Q: What surface of the target does the binder cover?

A: Two helices and the neighboring strands and loops of the helicase C-terminal domain, from replicase polyprotein 1ab of human coronavirus HKU1. An 85-residue minibinder meets this mixed polar and hydrophobic patch with its third and fourth helices. All structures and effects here are computed, with predicted complexes scored at the interface, and none is measured.

Q: The target sequence is GNCYRCPKEIVETVSALVYDNKLKAKNDNSSLCFKVYFKGQTTHESSSAVNIQQIYLISKFLKANPVWNSAVFISPYNSQNYVAKRILGVQTQTVDSAQGSEYDYVIYSQTAETAHSINVNRFNVAITRAKKGIFCVMSNMQLFESLNFITLPLDKIQNQTLSRLHCTTN

The starting binder, our first template, is SKKEAIKILEKILKKIKKIKKAKEDGDEEKIEELKEKILEDLKELKKIEKDEDIKLLIAFTIKSFKKSGNPENIEYSVKLIMDKL

Predicted structure:
């Protein structure tokens, strides 16, 4: 099918991963689609996971880009969303609870490298929630490489020297 | 108190720096001693801290450190706690 709400970069990623490049974007406007590979260290618990390093990196991104404080934080893991909500003050959704909704800005924290977090269909649900921009902090290299997004330099995020990554017309 | 929490966090950061040095020296006994002392500091911090969000972060930090023994996760957690204080 066609994705009318998603940035071109997201549609192209989903098309390559799932639809054999047959899914086409309905808008041609440039959007704010960013990625970084930052595996960090995952702490597994019972049925969930937490990655403190990814939460820390996102805290630095948010400090330099405060418009993104309105972003919805999405992780496949309930515990990661819980910690992120409490520590960062962002709204959070699981992949399942975000299905059918859309948001101006999304921050995706992959958190771990498990069958759950590398599932292509679940990944596609998560990234297609964004309308204006998305920032993906990735644990899995293959999915990271599949994103037709702008790679942000890790050191500049950590040092808060990469700012104003938002649409000026919001 | 906030001042007391900051003092504990600073003690943890100093011990992380000492672990990095001990790793360079190959001093495994010192590394393990410092890890145990960091766990004691984290437990002390949890006892004095009243903010439920900070207590939650401390609990995850302790669990992560016991599983991995990796001080880098503690360093990130300390920085997050300091930002929230």
């Amino acid at each position: 099918g066609n994705c009318y709400r998603c940035p071109k970069e997201i549609v192209e990623t989903v098309s390559a991963l799932v639809y054999d490049n047959k899914l086409k974007a309905k808008n041609d406007n440039s959007s704010l689609c960013f990625k970084v590979y930052f595996k960090g260290q995952t702490t597994h618990e019972s049925s969930s996971a937490v990655n403190i390093q990814q939460i820390y990196l996102i805290s630095k991104f948010l400090k330099a880009n405060p418009v993104w404080n309105s972003a919805v934080f999405i992780s496949p893991y309930n515990s990661q969303n819980y910690v992120a909500k409490r520590i960062l003050g962002v709204q959070t959704q699981t992949v399942d609870s975000a299905q059918g909704s859309e948001y101006d800005y999304v921050i995706y924290s992959q958190t771990a490298e498990t069958a759950h977090s590398i599932n292509v269909n679940r990944f596609n649900v998560a990234i297609t929630r964004a309308k204006k921009g998305i920032f993906c902090v990735m644990s899995n290299m293959q999915l990271f490489e599949s994103l037709n997004f702008i790679t942000l330099p890790l050191d500049k995020i950590q040092n808060q020297t990469l700012s104003r990554l938002h649409c000026t017309t919001n | 108190s906030k001042k007391e929490a900051i003092k504990i966090l600073e003690k943890i950061l100093k011990k992380i720096k000492k672990i990095k040095k001990a790793k360079e020296d190959g001093d495994e006994e010192k590394i393990e001693e410092l890890k145990e002392k960091i766990l004691e500091d984290l437990k002390e911090l949890k006892k004095i801290e009243k903010d439920e969000d900070i207590k939650l972060l401390i609990a995850f930090t302790i669990k992560s450190f016991k599983k991995s023994g990796n001080p880098e996760n503690i360093e990130y957690s300390v920085k997050l706690i300091m930002d929230k204080l």

What does K67→E do in binder helix 3?

A: It is predicted to improve binding. K67 hydrogen-bonds to the backbone of target H44, whereas E67 only grazes that area. Binder K63 takes over the bond, while binder S77 and K84 gain bonds to target Q53 and the I87 backbone. The benefit may therefore be indirect. This variant becomes the template.

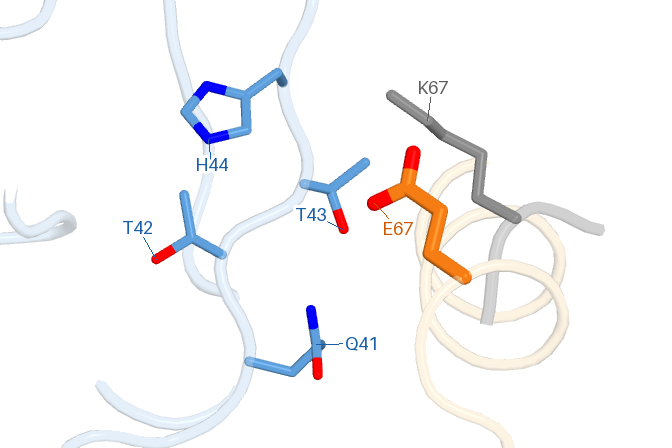
K67→E near target Q41, T42, T43 and H44, with the old side chain gray, the new one orange and target residues blue. In every panel, a dashed line is a polar contact in that particular model; the discussion ignores those that don't recur across predictions.

Q: And L80→I + K84→Y in helix 4?

A: The pair scores far below the template. Binder L80 lies against target Y56 and I87, and binder K84 touches I87 and bonds to its backbone. The variant yields no reliable bound arrangement, so there are no new contacts to interpret, and neither replacement can be singled out.

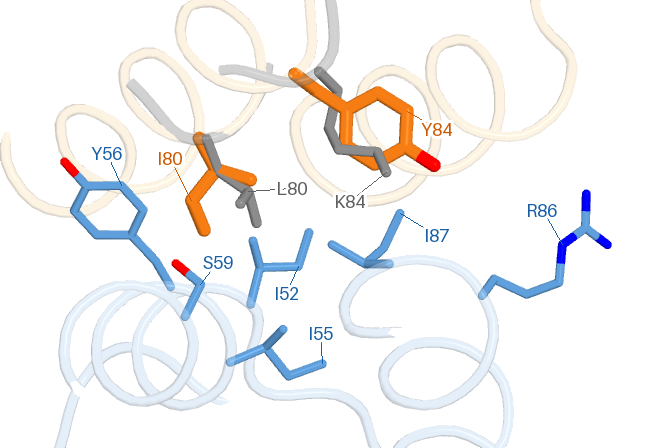
L80→I + K84→Y with target I52, I55, Y56, S59, R86 and I87.

Q: What about E72→Q, also in helix 4?

A: It is predicted to bind worse. The replacement removes a negative charge, but neither side chain keeps a consistent hold on the target, so the contacts leave this unexplained.

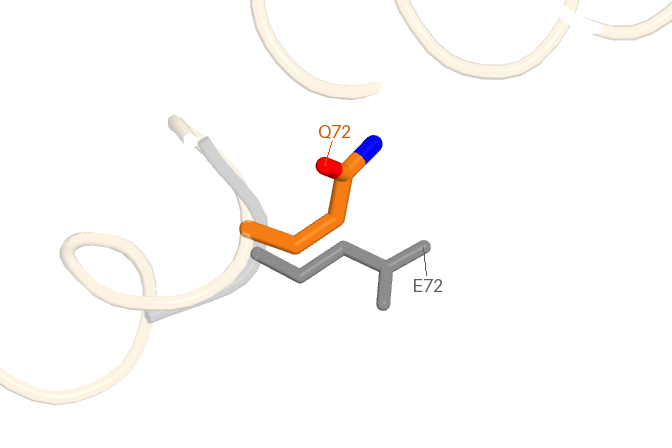
E72→Q, with no target residue near enough to draw.

Q: How does L57→F + D83→Y fare?

A: It underperforms in silico. In helix 3, F57 keeps the leucine's contacts with target I52 and I87 and adds V83. In helix 4, Y83 reaches target S59 and L88 but gives up the aspartate's salt bridge to target K60. Binder K63 also loses its H44 bond. The added hydrophobic contact may not repay these polar losses.

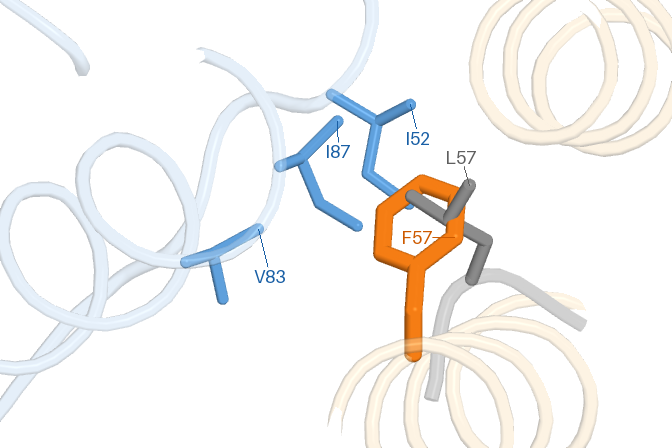
L57→F beside target I52, V83 and I87.

Q: What happens with K84→E alone?

A: It is predicted to weaken binding greatly. Glutamate cannot donate the lysine's hydrogen bond to the target I87 backbone, and it rests against target Y56 instead. Binder L57 also leaves I87, and binder Y76 leaves Y56, suggesting that the charge reversal shifts how the binder sits.

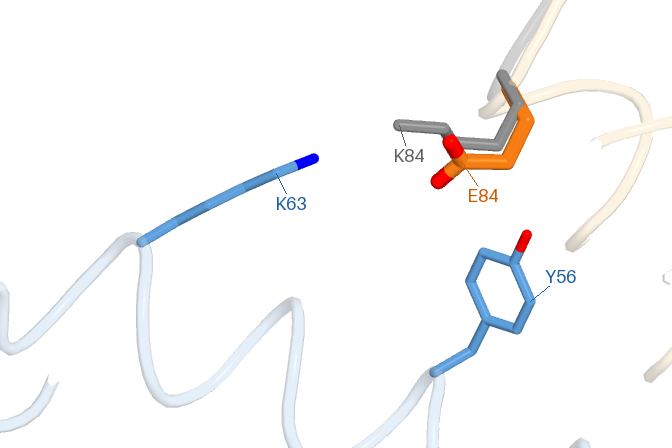
K84→E near target Y56 and K63, with the old binder overlaid on the new pose.

Q: And K63→G + K79→Q?

A: This variant scores below the template. Binder K63 leans on target T43 and bonds to the H44 backbone, while glycine hardly reaches T43. Q79 keeps the lysine's contact with target Y56. The lost bond and glycine's poor helix-forming tendency are plausible causes, though the two replacements are not separated.

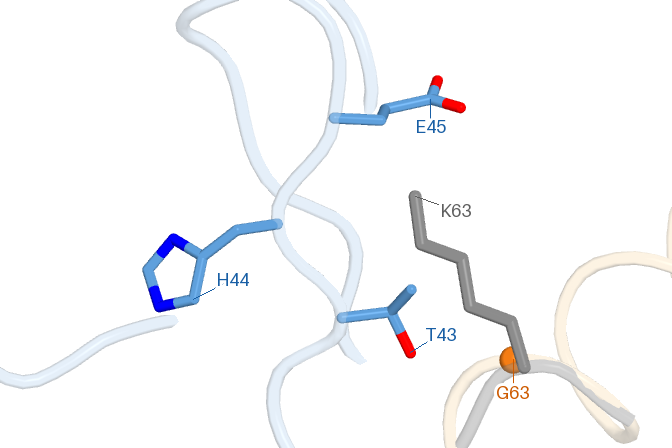
K63→G beside target T43, H44 and E45.

Q: What comes of F60→V + Y76→G?

A: Predicted binding is much worse. Binder F60, in helix 3, covers target E45, V50 and I52, while valine reaches only V50. Binder Y76, in helix 4, nestles against target F38, Q53 and Y56 and bonds to Q158, while glycine just brushes Y56. Removing two rings probably leaves both helices poorly supported.

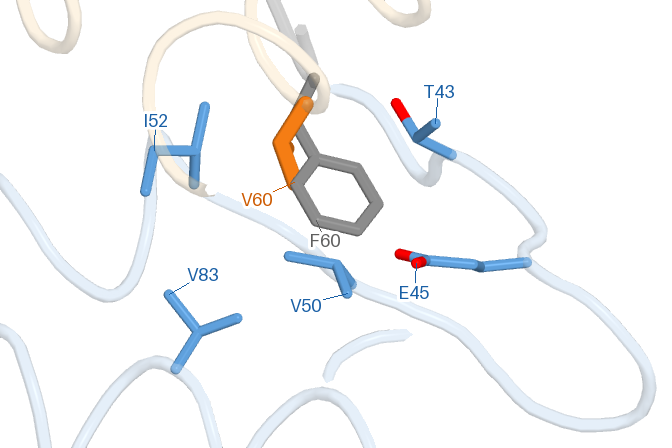
F60→V with target T43, E45, V50, I52 and V83.

Q: How about K7→A + L80→F?

A: It outperforms the template in silico. F80 retains the leucine's contacts with target Y56 and I87 and extends to I55 and S59, apparently filling more of the space between the target helices. Position 7, in helix 1, has no lasting target contact either way. That points toward F80, although this pair cannot prove it. Both replacements enter the template.

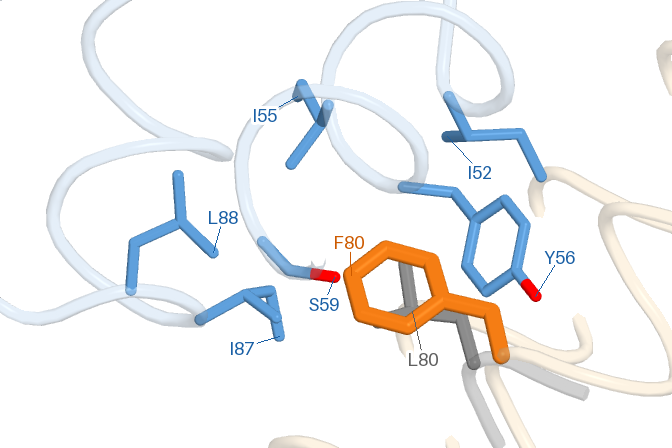
L80→F among target I52, I55, Y56, S59, I87 and L88.

Q: What does F60→Y + S64→E do in helix 3?

A: It is predicted to strengthen binding. Y60 keeps the ring against target V50, I52 and V83 and gains a hydrogen bond to E45, which suits a site where hydrophobic surface meets an acid. E64 preserves the serine's contact with target Q41 and bond to Q53, and its longer side chain also reaches T43. Either or both may help, and both are carried forward.

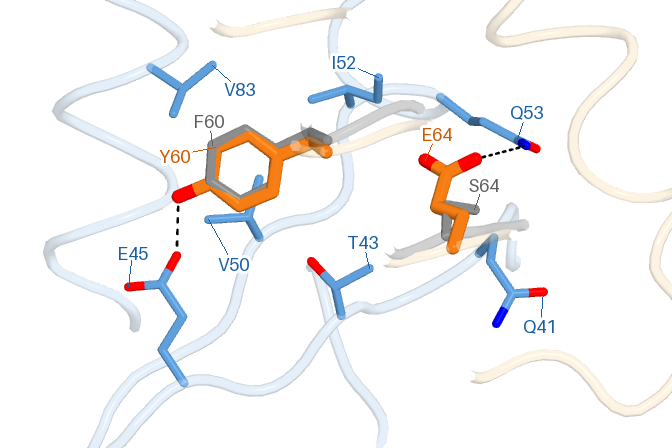
F60→Y + S64→E with target Q41, T43, E45, V50, I52, Q53 and V83.

Q: And K79→N?

A: Predicted binding is essentially unchanged. Binder K79 rests against target Y56, whereas N79 hydrogen-bonds to it through the binder backbone. Binder D83 loses its salt bridge to target K60, and two contacts with target R86 go, without evident net cost. The template keeps K79.

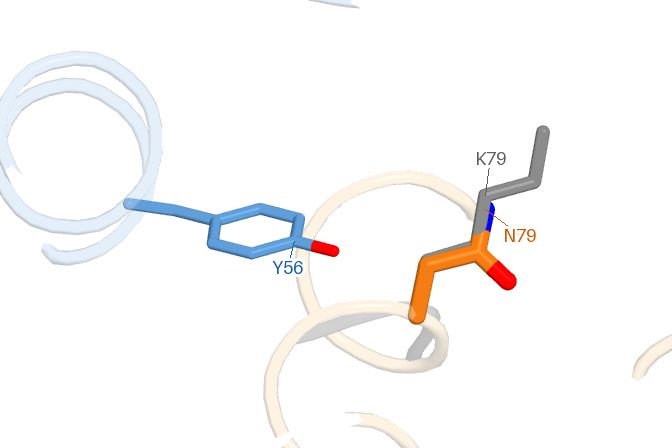
K79→N beside target Y56.

Q: What about L56→I in binder helix 3?

A: It scores about level with the template. Both side chains touch target V83 and R86, so this site seems to accept either shape. A backbone hydrogen bond from binder E52 to target R86 disappears with little effect. L56 stays.

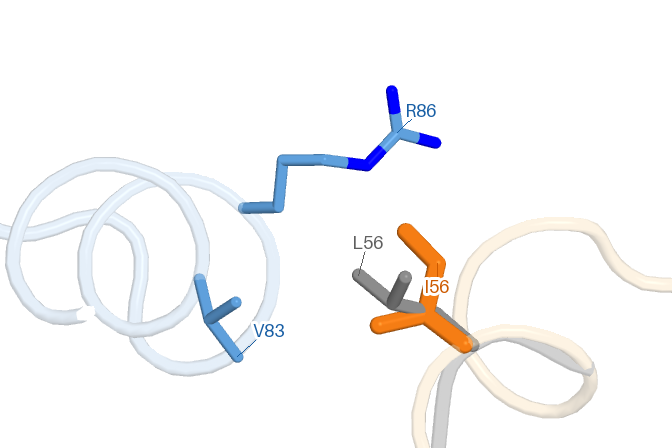
L56→I beside target V83 and R86.

Q: What does F80→L do?

A: It is predicted to impair binding severely. In this template F80 touches target I52, I55, Y56 and I87, and leucine holds only the last two. Binder S77 loses I52 as well. This reversal isolates position 80 and supports the idea that the ring fills space leucine leaves open.

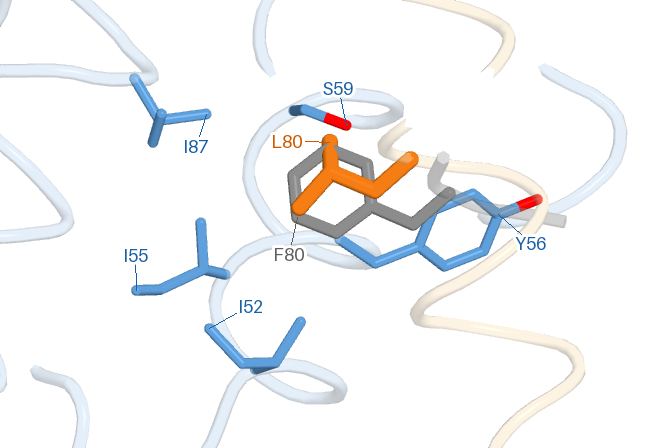
F80→L among target I52, I55, Y56, S59 and I87.

Q: And Y76→K + F80→Y?

A: The variant scores far below the template. K76 loses target F38 and only skims Q53, Y56 and Q158, which the tyrosine lies against. Y80 gains a hydrogen bond to target S59 but leaves I52 and I55. Lysine may be too narrow to replace a ring, and the hydroxyl may draw position 80 out of its hydrophobic seat, but their shares are unknown.

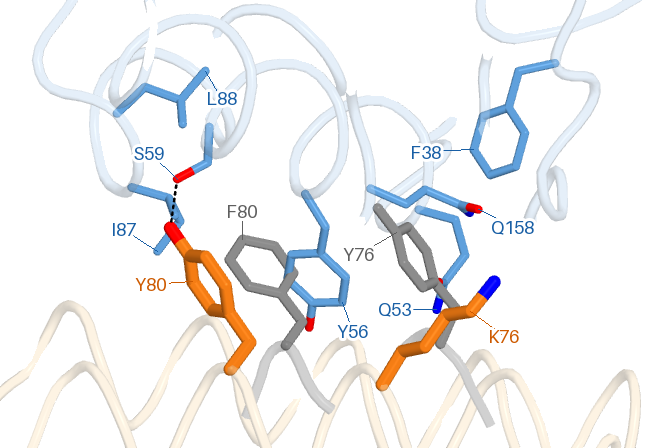
Y76→K + F80→Y with target F38, Q53, Y56, S59, I87, L88 and Q158.

Q: How does E64→L + D83→Y compare?

A: It is predicted to bind much worse. L64 keeps target Q41 but loses T43 and the bond to Q53. Y83 touches target Y56 and K63, giving up the aspartate's hydrogen bond to Y56 and salt bridge to target K60. Both replacements sacrifice polar pairings, a likely reason for the drop.

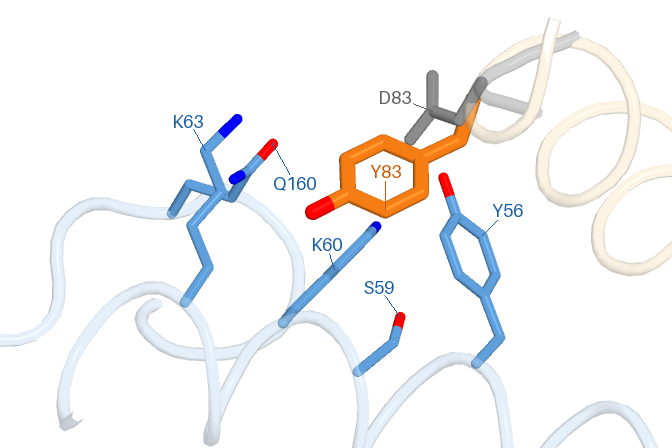
D83→Y near target Y56, S59, K60, K63 and Q160.

Q: And E64→W + K84→R?

A: It underperforms in silico by a wide margin. W64 lies against the target's Q41 and T42 loop, losing T43 and the Q53 bond. R84 touches target I87 and bonds to its backbone, where this template's lysine makes only slight contact, but binder D83 loses its salt bridge. The missing Q53 bond echoes the leucine variant, though arginine may contribute too.

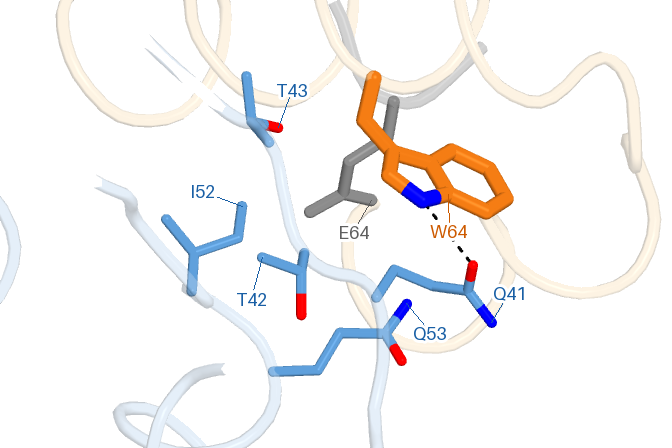
E64→W with target Q41, T42, T43, I52 and Q53.

Q: Which design comes out best overall?

A: The template carrying K7→A + F60→Y + S64→E + K67→E + L80→F. It is predicted to bind far better than the starting design, with a confidently modelled interface.

Its sequence is SKKEAIAILEKILKKIKKIKKAKEDGDEEKIEELKEKILEDLKELKKIEKDEDIKLLIAYTIKEFKESGNPENIEYSVKFIMDKL

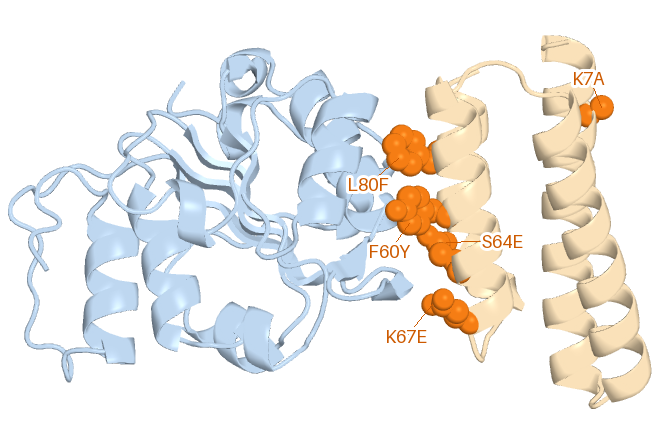
The final complex, with the target pale blue, the binder pale orange and side chains that differ from the start as orange spheres.

Q: What does this target want from a binder?

A: The predictions favor three aromatic rings at the center. The clearest case is binder F80, against target I52, I55, Y56 and I87. Paired replacements also support binder Y76, against target F38, Q53, Y56 and Q158, and binder Y60, covering target V50, I52 and V83 while bonding to E45. Binder L56 and L57 add aliphatic contact alongside, and isoleucine serves about equally at 56.

Around that center, they favor polar partners: binder E64 bonding to target Q53, binder D83 pairing with target Y56 and K60, and binder D53 with target R86. Glutamate is preferred to lysine at binder position 67, while 79 tolerates asparagine. Binder K63, E72 and K84 are best retained.

The predictions argue against leucine at binder position 80 and glutamate at 84. With less certainty, because those replacements come in pairs, they also discourage removing the rings at 60 and 76, adding a hydroxyl at 80, and putting bulky hydrophobic or aromatic side chains at 64 and 83.